# Editing a minibinder against a beta-hydroxyacyl-ACP dehydratase

The target is a beta-hydroxyacyl-ACP dehydratase from Planctomycetota: MSVAPSPSRASSELANNGAGSANASARREARRLLFDISAIDLSGRMGSRTEIERFNPHRGQMAMLDAIVWHLPNFTKGIGVKHVRDDEFWVAGHFPDRPMMPGVLMVECGAQLASYLFNIRFPETRIAAFIRLEDCTFRASVEPGNDFYLLAKEIKFSPKRFVSDIQGLVNGKIAFEARITGIAL

The starting binder has 63 residues: MELSEEELSRAGILKNTPEGWAAFLRAMRRFIREELADASPERRARFEEILRRYERRYREMLR

This is the structural model for those sequences.
């Protein structure tokens, strides 16, 4: 899966004040986010990879998230981060001499965030099977060296099923967005 | 009853500082007390466990 590439800027943030074309574009993009993140410290780490693995079953190269940045006390919204490395398993092959994160792995990152927000609310970790993907759009490329932030917003929740909206952000832009459904096995 | 985004933002970990953590813990204690009062003992115990882990991290931060 590929999307139209955008120039990557390491360590970019959405918060940029001022009256200019770049500032107007950043404010436009901020209005398209699932929720307002302007007051949230994106350097925050509410959950480490070890804590993510406590509540999610993903391991090894498939454990995509590096941290949970922030979440509401009731877990209905959350932010995760993946620091995209030069040694990711897909880099050599997708594509030779032009590494770009596969779109399906962008979605997987968002799904793991939604799964974390779901699973942490139950006594035992279960596999939350990804059973539906809707309204998926890819808008920017993600490359090694990028910090890839995931947003999740709960739409529906029950003991065995959740529906969440997810977005991935890179360099202050939405790289993808989708709605997903998971069911606990 | 779900807390508003403003209420949670005021009390959430918006700044990664001792004050931000303290506000988040207060918001989580309030959520458990008010919104989970009639929840099953199992559900309340789960959120109380999560709260205890965050309280431990907060205390370690203050050392």
């Amino acid at each position: 899966m590929s999307v139209a590439p955008s120039p990557s800027r390491a360590s970019s943030e959405l918060a940029n004040n001022g009256a200019g074309s770049a500032n107007a574009s950043a404010r436009r993009e901020a209005r398209r986010l699932l929720f307002d993140i302007s007051a949230i410290d994106l350097s925050g780490r509410m959950g480490s990879r070890t804590e993510i693995e406590r509540f999610n079953p993903h391991r090894g190269q498939m454990a995509m998230l590096d941290a949970i940045v922030w979440h509401l006390p009731n877990f209905t919204k959350g932010i995760g981060v993946k620091h995209v490395r030069d040694d990711e398993f897909w880099v050599a092959g997708h594509f030779p001499d032009r590494p770009m994160m596969p779109g399906v792995l962008m979605v997987e990152c968002g799904a793991q965030l939604a799964s974390y927000l779901f699973n942490i609310r139950f006594p035992e970790t279960r596999i939350a099977a990804f059973i539906r993907l809707e309204d998926c759009t890819f808008r920017a490329s993600v490359e090694p060296g990028n910090d890839f932030y995931l947003l999740a917003k709960e739409i529906k929740f029950s003991p065995k099923r959740f529906v969440s909206d997810i977005q991935g952000l890179v360099n202050g832009k939405i790289a993808f967005e989708a709605r997903i459904t998971g069911i606990a096995l | 009853m779900e807390l508003s985004e403003e209420e949670l933002s005021r009390a959430g970990i918006l700044k990664n500082t001792p004050e931000g953590w303290a506000a988040f813990l207060r918001a989580m204690r309030r959520f458990i007390r008010e919104e989970l009062a009639d929840a099953s003992p199992e559900r309340r115990a789960r959120f109380e466990e999560i709260l205890r882990r965050y309280e431990r991290r907060y205390r370690e931060m203050l050392r």

The site spans several loops and helices of the target. The binder's first loop runs alongside target Ala39 to Gly44, its second helix covers Met46 and His71 to Asn74, and its third reaches Phe75 and Ile120 to Pro123. All structures here are models, and all binding effects are predicted from them rather than measured. Each variant is compared with the baseline, the best design so far.

## L8V/R57I

Binder Leu8 rests on target Leu72. Binder Arg57 lies against target Met46, hydrogen-bonds to the backbone of Arg45 and Met46, and forms a salt bridge with Glu51. What is the predicted binding outcome of L8V/R57I?

A large reduction, with no reliable bound structure. Isoleucine cannot make arginine's polar contacts, and valine has less reach than leucine. Either edit could be responsible.

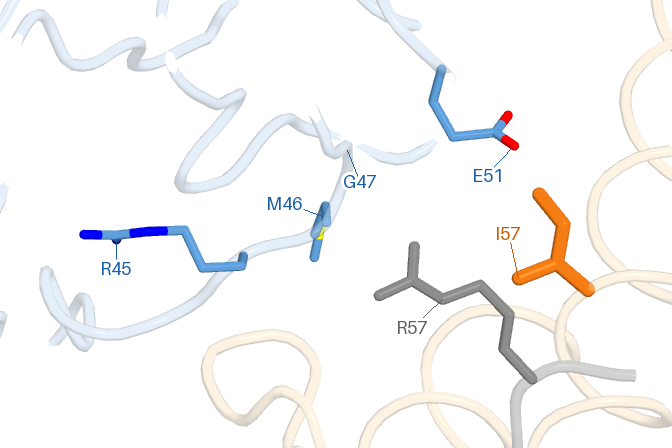
R57I near target Arg45, Met46 and Glu51, with the old side chain gray, the new one orange and target residues blue. In every panel, a dashed line is a polar contact in that particular model; the text counts only contacts that most of the models share.

## M28E/R43K

Binder Met28 sits against target Pro73, while binder Arg43 only grazes target Phe157. Does M28E/R43K reduce predicted affinity?

Yes, sharply, and the model cannot place the binder with confidence. Burying a charged glutamate against proline is the likelier cost, though the lysine is not tested separately.

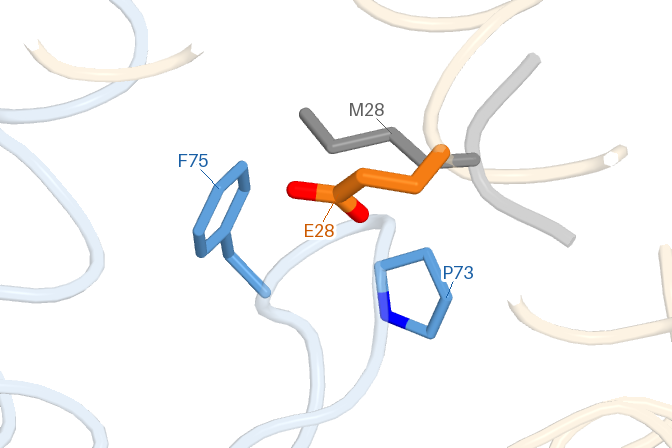
M28E beside target Pro73 and Phe75.

## I50F

Binder Ile50 nestles against target Phe75 and Ile120. Does I50F weaken or strengthen binding in the model?

It weakens it greatly, leaving no dependable pose. Both side chains are hydrophobic, so the trouble is probably shape: a rigid ring may not fit where isoleucine does.

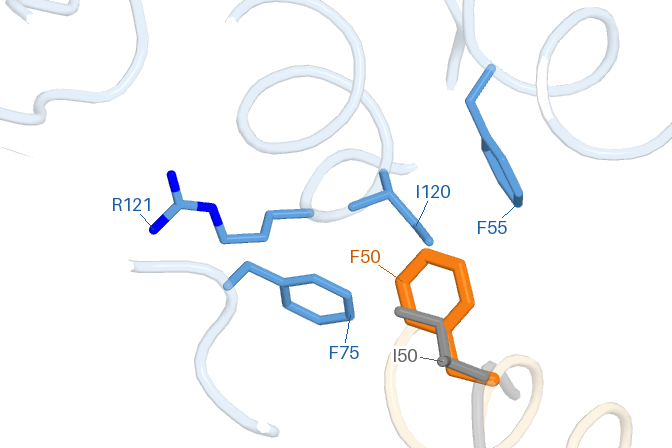
I50F overlaid on the baseline pose, among target Phe55, Phe75, Ile120 and Arg121.

## N16L/Y54H

Binder Asn16 touches target Gly44 and hydrogen-bonds through its backbone to Asp41. Binder Tyr54 leans on target Met46 and His71, hydrogen-bonding to the latter. Suppose we can only afford variants predicted to improve binding. Does N16L/Y54H qualify?

It doesn't; predicted binding falls steeply and the pose is uncertain. Leucine brings a nonpolar group to a polar loop, and histidine may be too short to replace tyrosine at His71. We cannot separate the two effects.

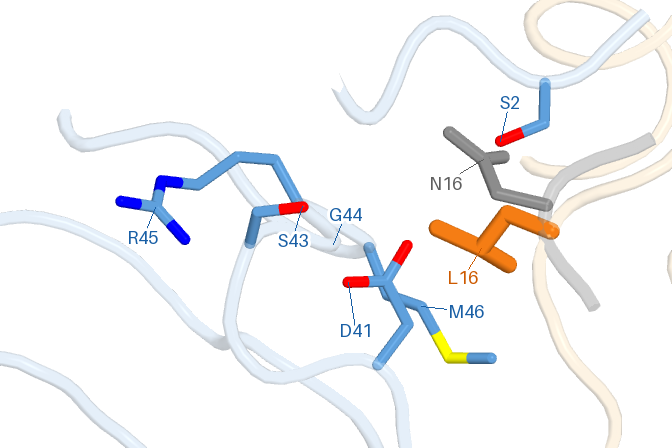
N16L near target Asp41, Ser43 and Gly44.

## L14I/F24M

Binder Leu14 contacts target Ala39 and pairs its backbone with that of Asp41. Binder Phe24 lies across target Met46, His71 and Pro73. Does L14I/F24M give the target a stronger predicted partner?

No, a much weaker one, with no convincing docked arrangement. The edits look conservative, but isoleucine branches next to the paired backbone and methionine gives up a flat ring. Either might spoil the fit.

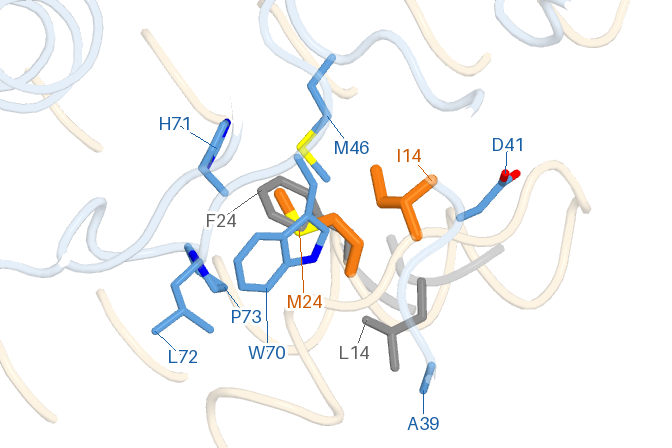
L14I/F24M with target Ala39, Asp41, Met46, His71 and Pro73.

## R53I/R57Q

Binder Arg53 sits close to a like charge, target Arg54. Binder Arg57 bonds to the target's backbone and to Glu51. Does R53I/R57Q raise predicted binding?

It doesn't; it lowers it drastically, and no pose can be trusted. Any relief from repulsion is apparently outweighed. Both variants that replace Arg57 fare badly, suggesting that its length and charge matter, though each carries a second edit.

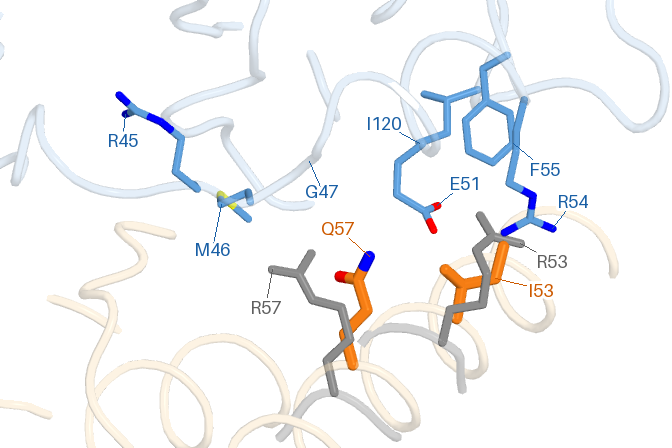
R53I/R57Q near target Arg45, Met46, Glu51 and Arg54.

## R46M

Binder Arg46 lies among target Phe55, Arg121, Phe122 and Pro123, and hydrogen-bonds to the backbone of Ile120 and Phe122. What does R46M do to predicted binding?

It causes a large reduction, and the binder finds no clear position. Methionine keeps a long, flexible chain but cannot donate side-chain hydrogen bonds, so arginine's polar tip probably matters.

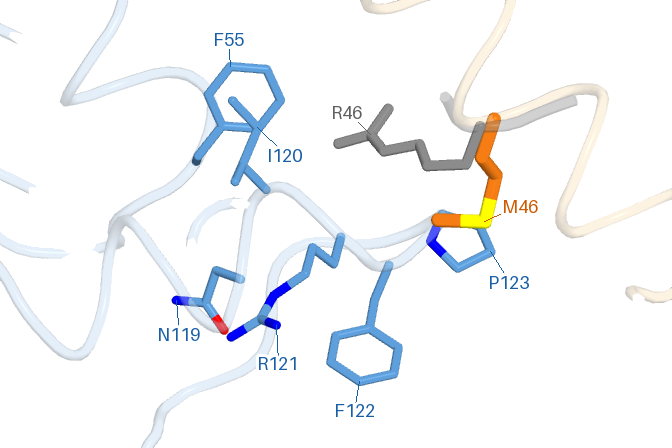
R46M overlaid on the baseline pose, near target Phe55 and Ile120 to Pro123.

## I13P/L14F

In the binder's first loop, Ile13 touches target Met46, while Leu14 meets Ala39 and the backbone of Asp41. Does I13P/L14F reduce predicted affinity?

No, affinity seems to increase. Pro13 rests on target Ala39. Phe14 reaches Met46 and Trp70, and its backbone pairs with both Ala39 and Asp41. Binder Glu5 loses a salt bridge to target Lys77. Proline may stiffen the loop while the ring fills a hydrophobic patch, but the credit belongs to the pair. Both edits enter the baseline.

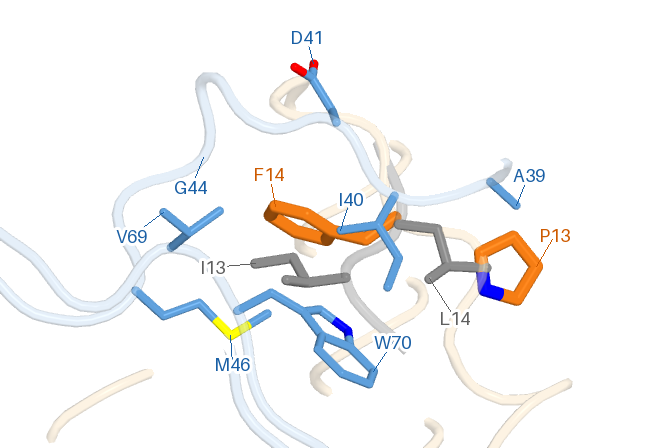
I13P/L14F beside target Ala39, Asp41, Met46 and Trp70.

## G12A

Binder Gly12, at the end of the first helix, has no persistent contact with the target. Is G12A expected to weaken or strengthen binding?

It strengthens it in the model. Ala12 makes no lasting contact either, and binder Arg46 loses touch with target Pro123, so the contacts do not explain the gain. Alanine favors helices more than glycine does and may steady this segment. G12A joins the baseline.

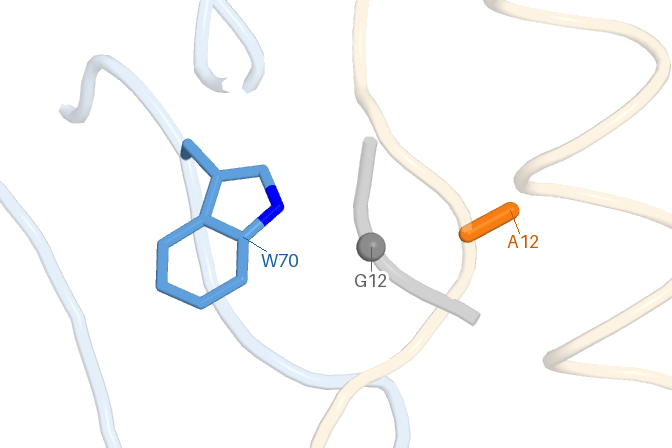
G12A near target Trp70.

## R46Q

Binder Arg46 now lies against target Phe55 and Arg121, still bonded to the backbone of Ile120 and Phe122. If we pay only for predicted improvements, does R46Q qualify?

It doesn't; computed binding plunges, and the complex is poorly defined. Glutamine can donate hydrogen bonds, but it is shorter and uncharged. Together with R46M, this suggests a need for arginine's combination of reach, donors and charge.

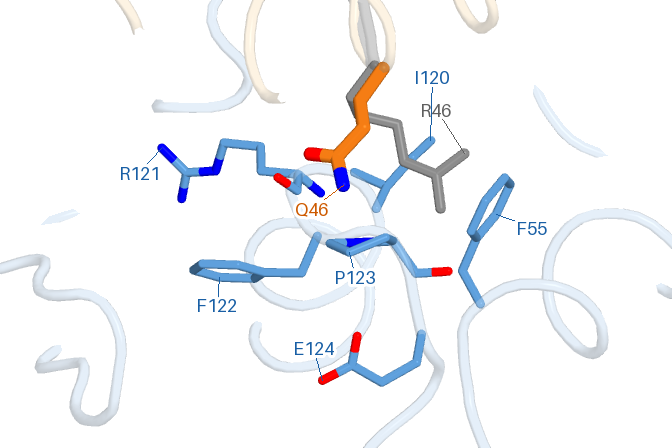
R46Q overlaid on the baseline pose, near target Phe55, Ile120, Arg121 and Phe122.

## S9E/N16Q

Binder Ser9 has no regular partner on the target. Binder Asn16 touches target Asp41 and Gly44, hydrogen-bonding through its own backbone to Asp41 and also to the backbone of Ser43. Does S9E/N16Q make a stronger partner in the model?

No, a weaker one. Glu9 touches target Leu72, and both it and binder Glu5 form salt bridges with Lys77. However, Gln16 keeps only the Gly44 contact, binder Phe14 loses its backbone bond to Ala39, and binder Ala11 leaves Pro73. The longer amide may disturb the loop by more than the salt bridges repay. The baseline stands.

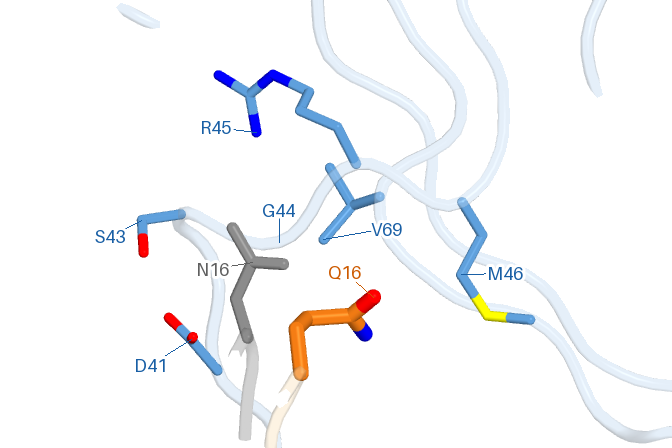
N16Q beside target Asp41, Ser43 and Gly44.

## M28A/F47V

Binder Met28 now touches target Pro73 and Phe75, and binder Phe47 lies against Phe75 and Arg121. Does M28A/F47V raise predicted binding?

It doesn't; it lowers it severely, with no credible pose. Shrinking both side chains probably leaves a gap around Phe75, though we cannot say which loss costs more.

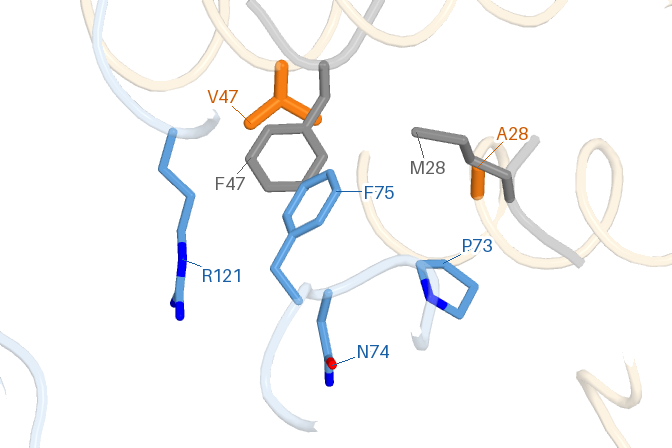
M28A/F47V near target Pro73, Phe75 and Arg121.

## K15I/W21Y

Binder Lys15 just brushes target Asp41, and binder Trp21 covers target Met46. What is the computed outcome of K15I/W21Y?

A large reduction in binding, and the binder's placement is uncertain. Tyrosine may cover the methionine less well, or isoleucine may unsettle the loop while removing a favorable charge near Asp41.

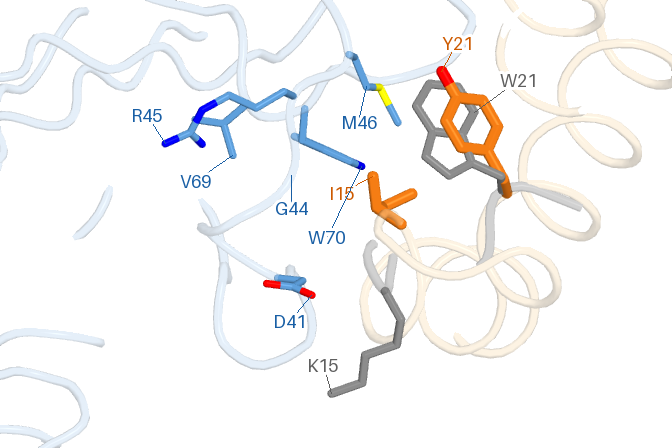
K15I/W21Y overlaid on the baseline pose, near target Asp41, Met46 and Trp70.

## S9E

Binder Ser9, which makes no consistent target contact, is now edited alone. Does S9E reduce predicted affinity?

No, affinity seems steady, and the edit is not kept. Glu9 has no lasting contact here, so its earlier salt bridge is not dependable. This points to N16Q as the likely cause of the drop with S9E/N16Q.

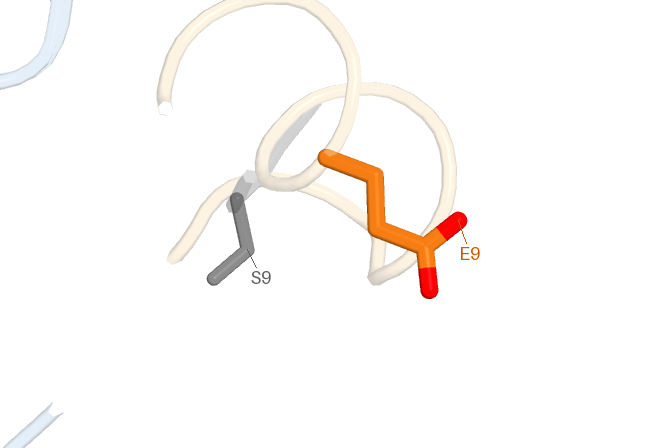
S9E with the old binder overlaid on the new pose, and no target residue near enough to draw.

## F24Y/M28F

Binder Phe24 spans target Met46, His71 and Pro73, and one helical turn away, binder Met28 meets Pro73 and Phe75. Does F24Y/M28F weaken or strengthen predicted binding?

It strengthens it. Tyr24 stays against Met46 and Pro73 and adds hydrogen bonds to His71, including its backbone. Phe28 rests on Pro73 but gives up Phe75. The new hydroxyl plausibly helps, and aromatic rings often sit well on proline, but neither edit is tested alone. Both are kept.

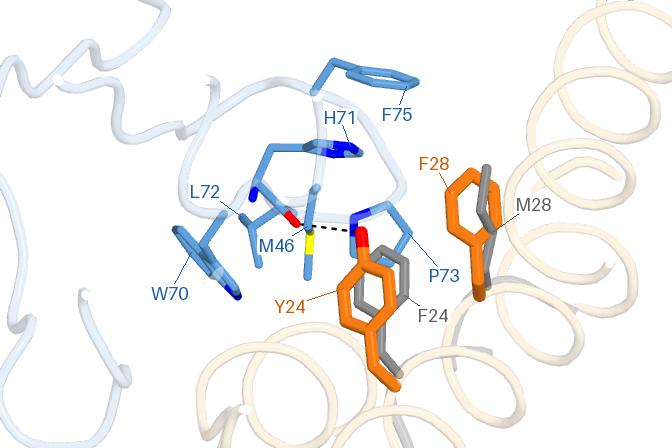
F24Y/M28F beside target Met46, His71, Pro73 and Phe75.

## The resulting design

The best design carries G12A/I13P/L14F/F24Y/M28F. It is predicted to bind far better than the starting binder, with a confidently modelled interface: MELSEEELSRAAPFKNTPEGWAAYLRAFRRFIREELADASPERRARFEEILRRYERRYREMLR

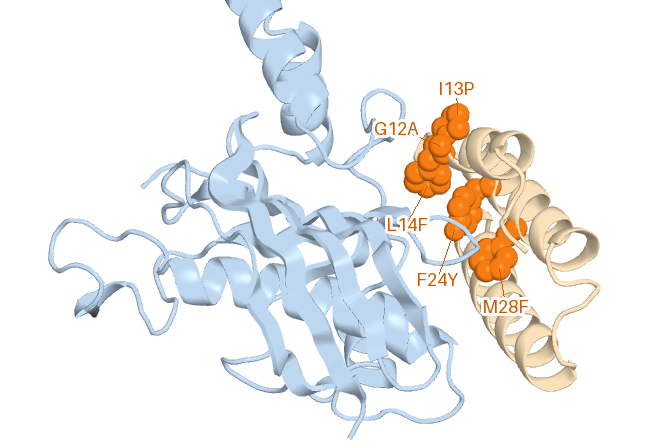
The final complex, with the target pale blue, the binder pale orange and the side chains that differ from the start as orange spheres.

## What this target wants

The predictions favor aromatic cover over the target's hydrophobic patches: binder Phe14, Trp21 and Tyr24 around Met46, then Tyr24, Phe28 and Phe31 on Pro73, and Phe47 with the more compact Ile50 on Phe75. Binder Leu8 adds contact with target Leu72.

They also favor well-placed polar groups. Binder Tyr24 and Tyr54 hydrogen-bond to target His71, while the backbone of Phe14 and the short amide of Asn16 suit the target loop from Ala39 to Gly44. Ala12 and Pro13 may help by holding that part of the binder in shape. Arginine is preferred at binder position 46, beside target Arg121 and Phe122, and probably at 57, which bonds to the backbone of target Met46.

The predictions argue against replacing those arginines, putting a ring at binder position 50, or lengthening Asn16. On the less certain evidence of paired edits, they also discourage small or charged residues at position 28 and trimming the interface's aromatic side chains. A charge added at the edge, as at position 9, brings no predicted gain.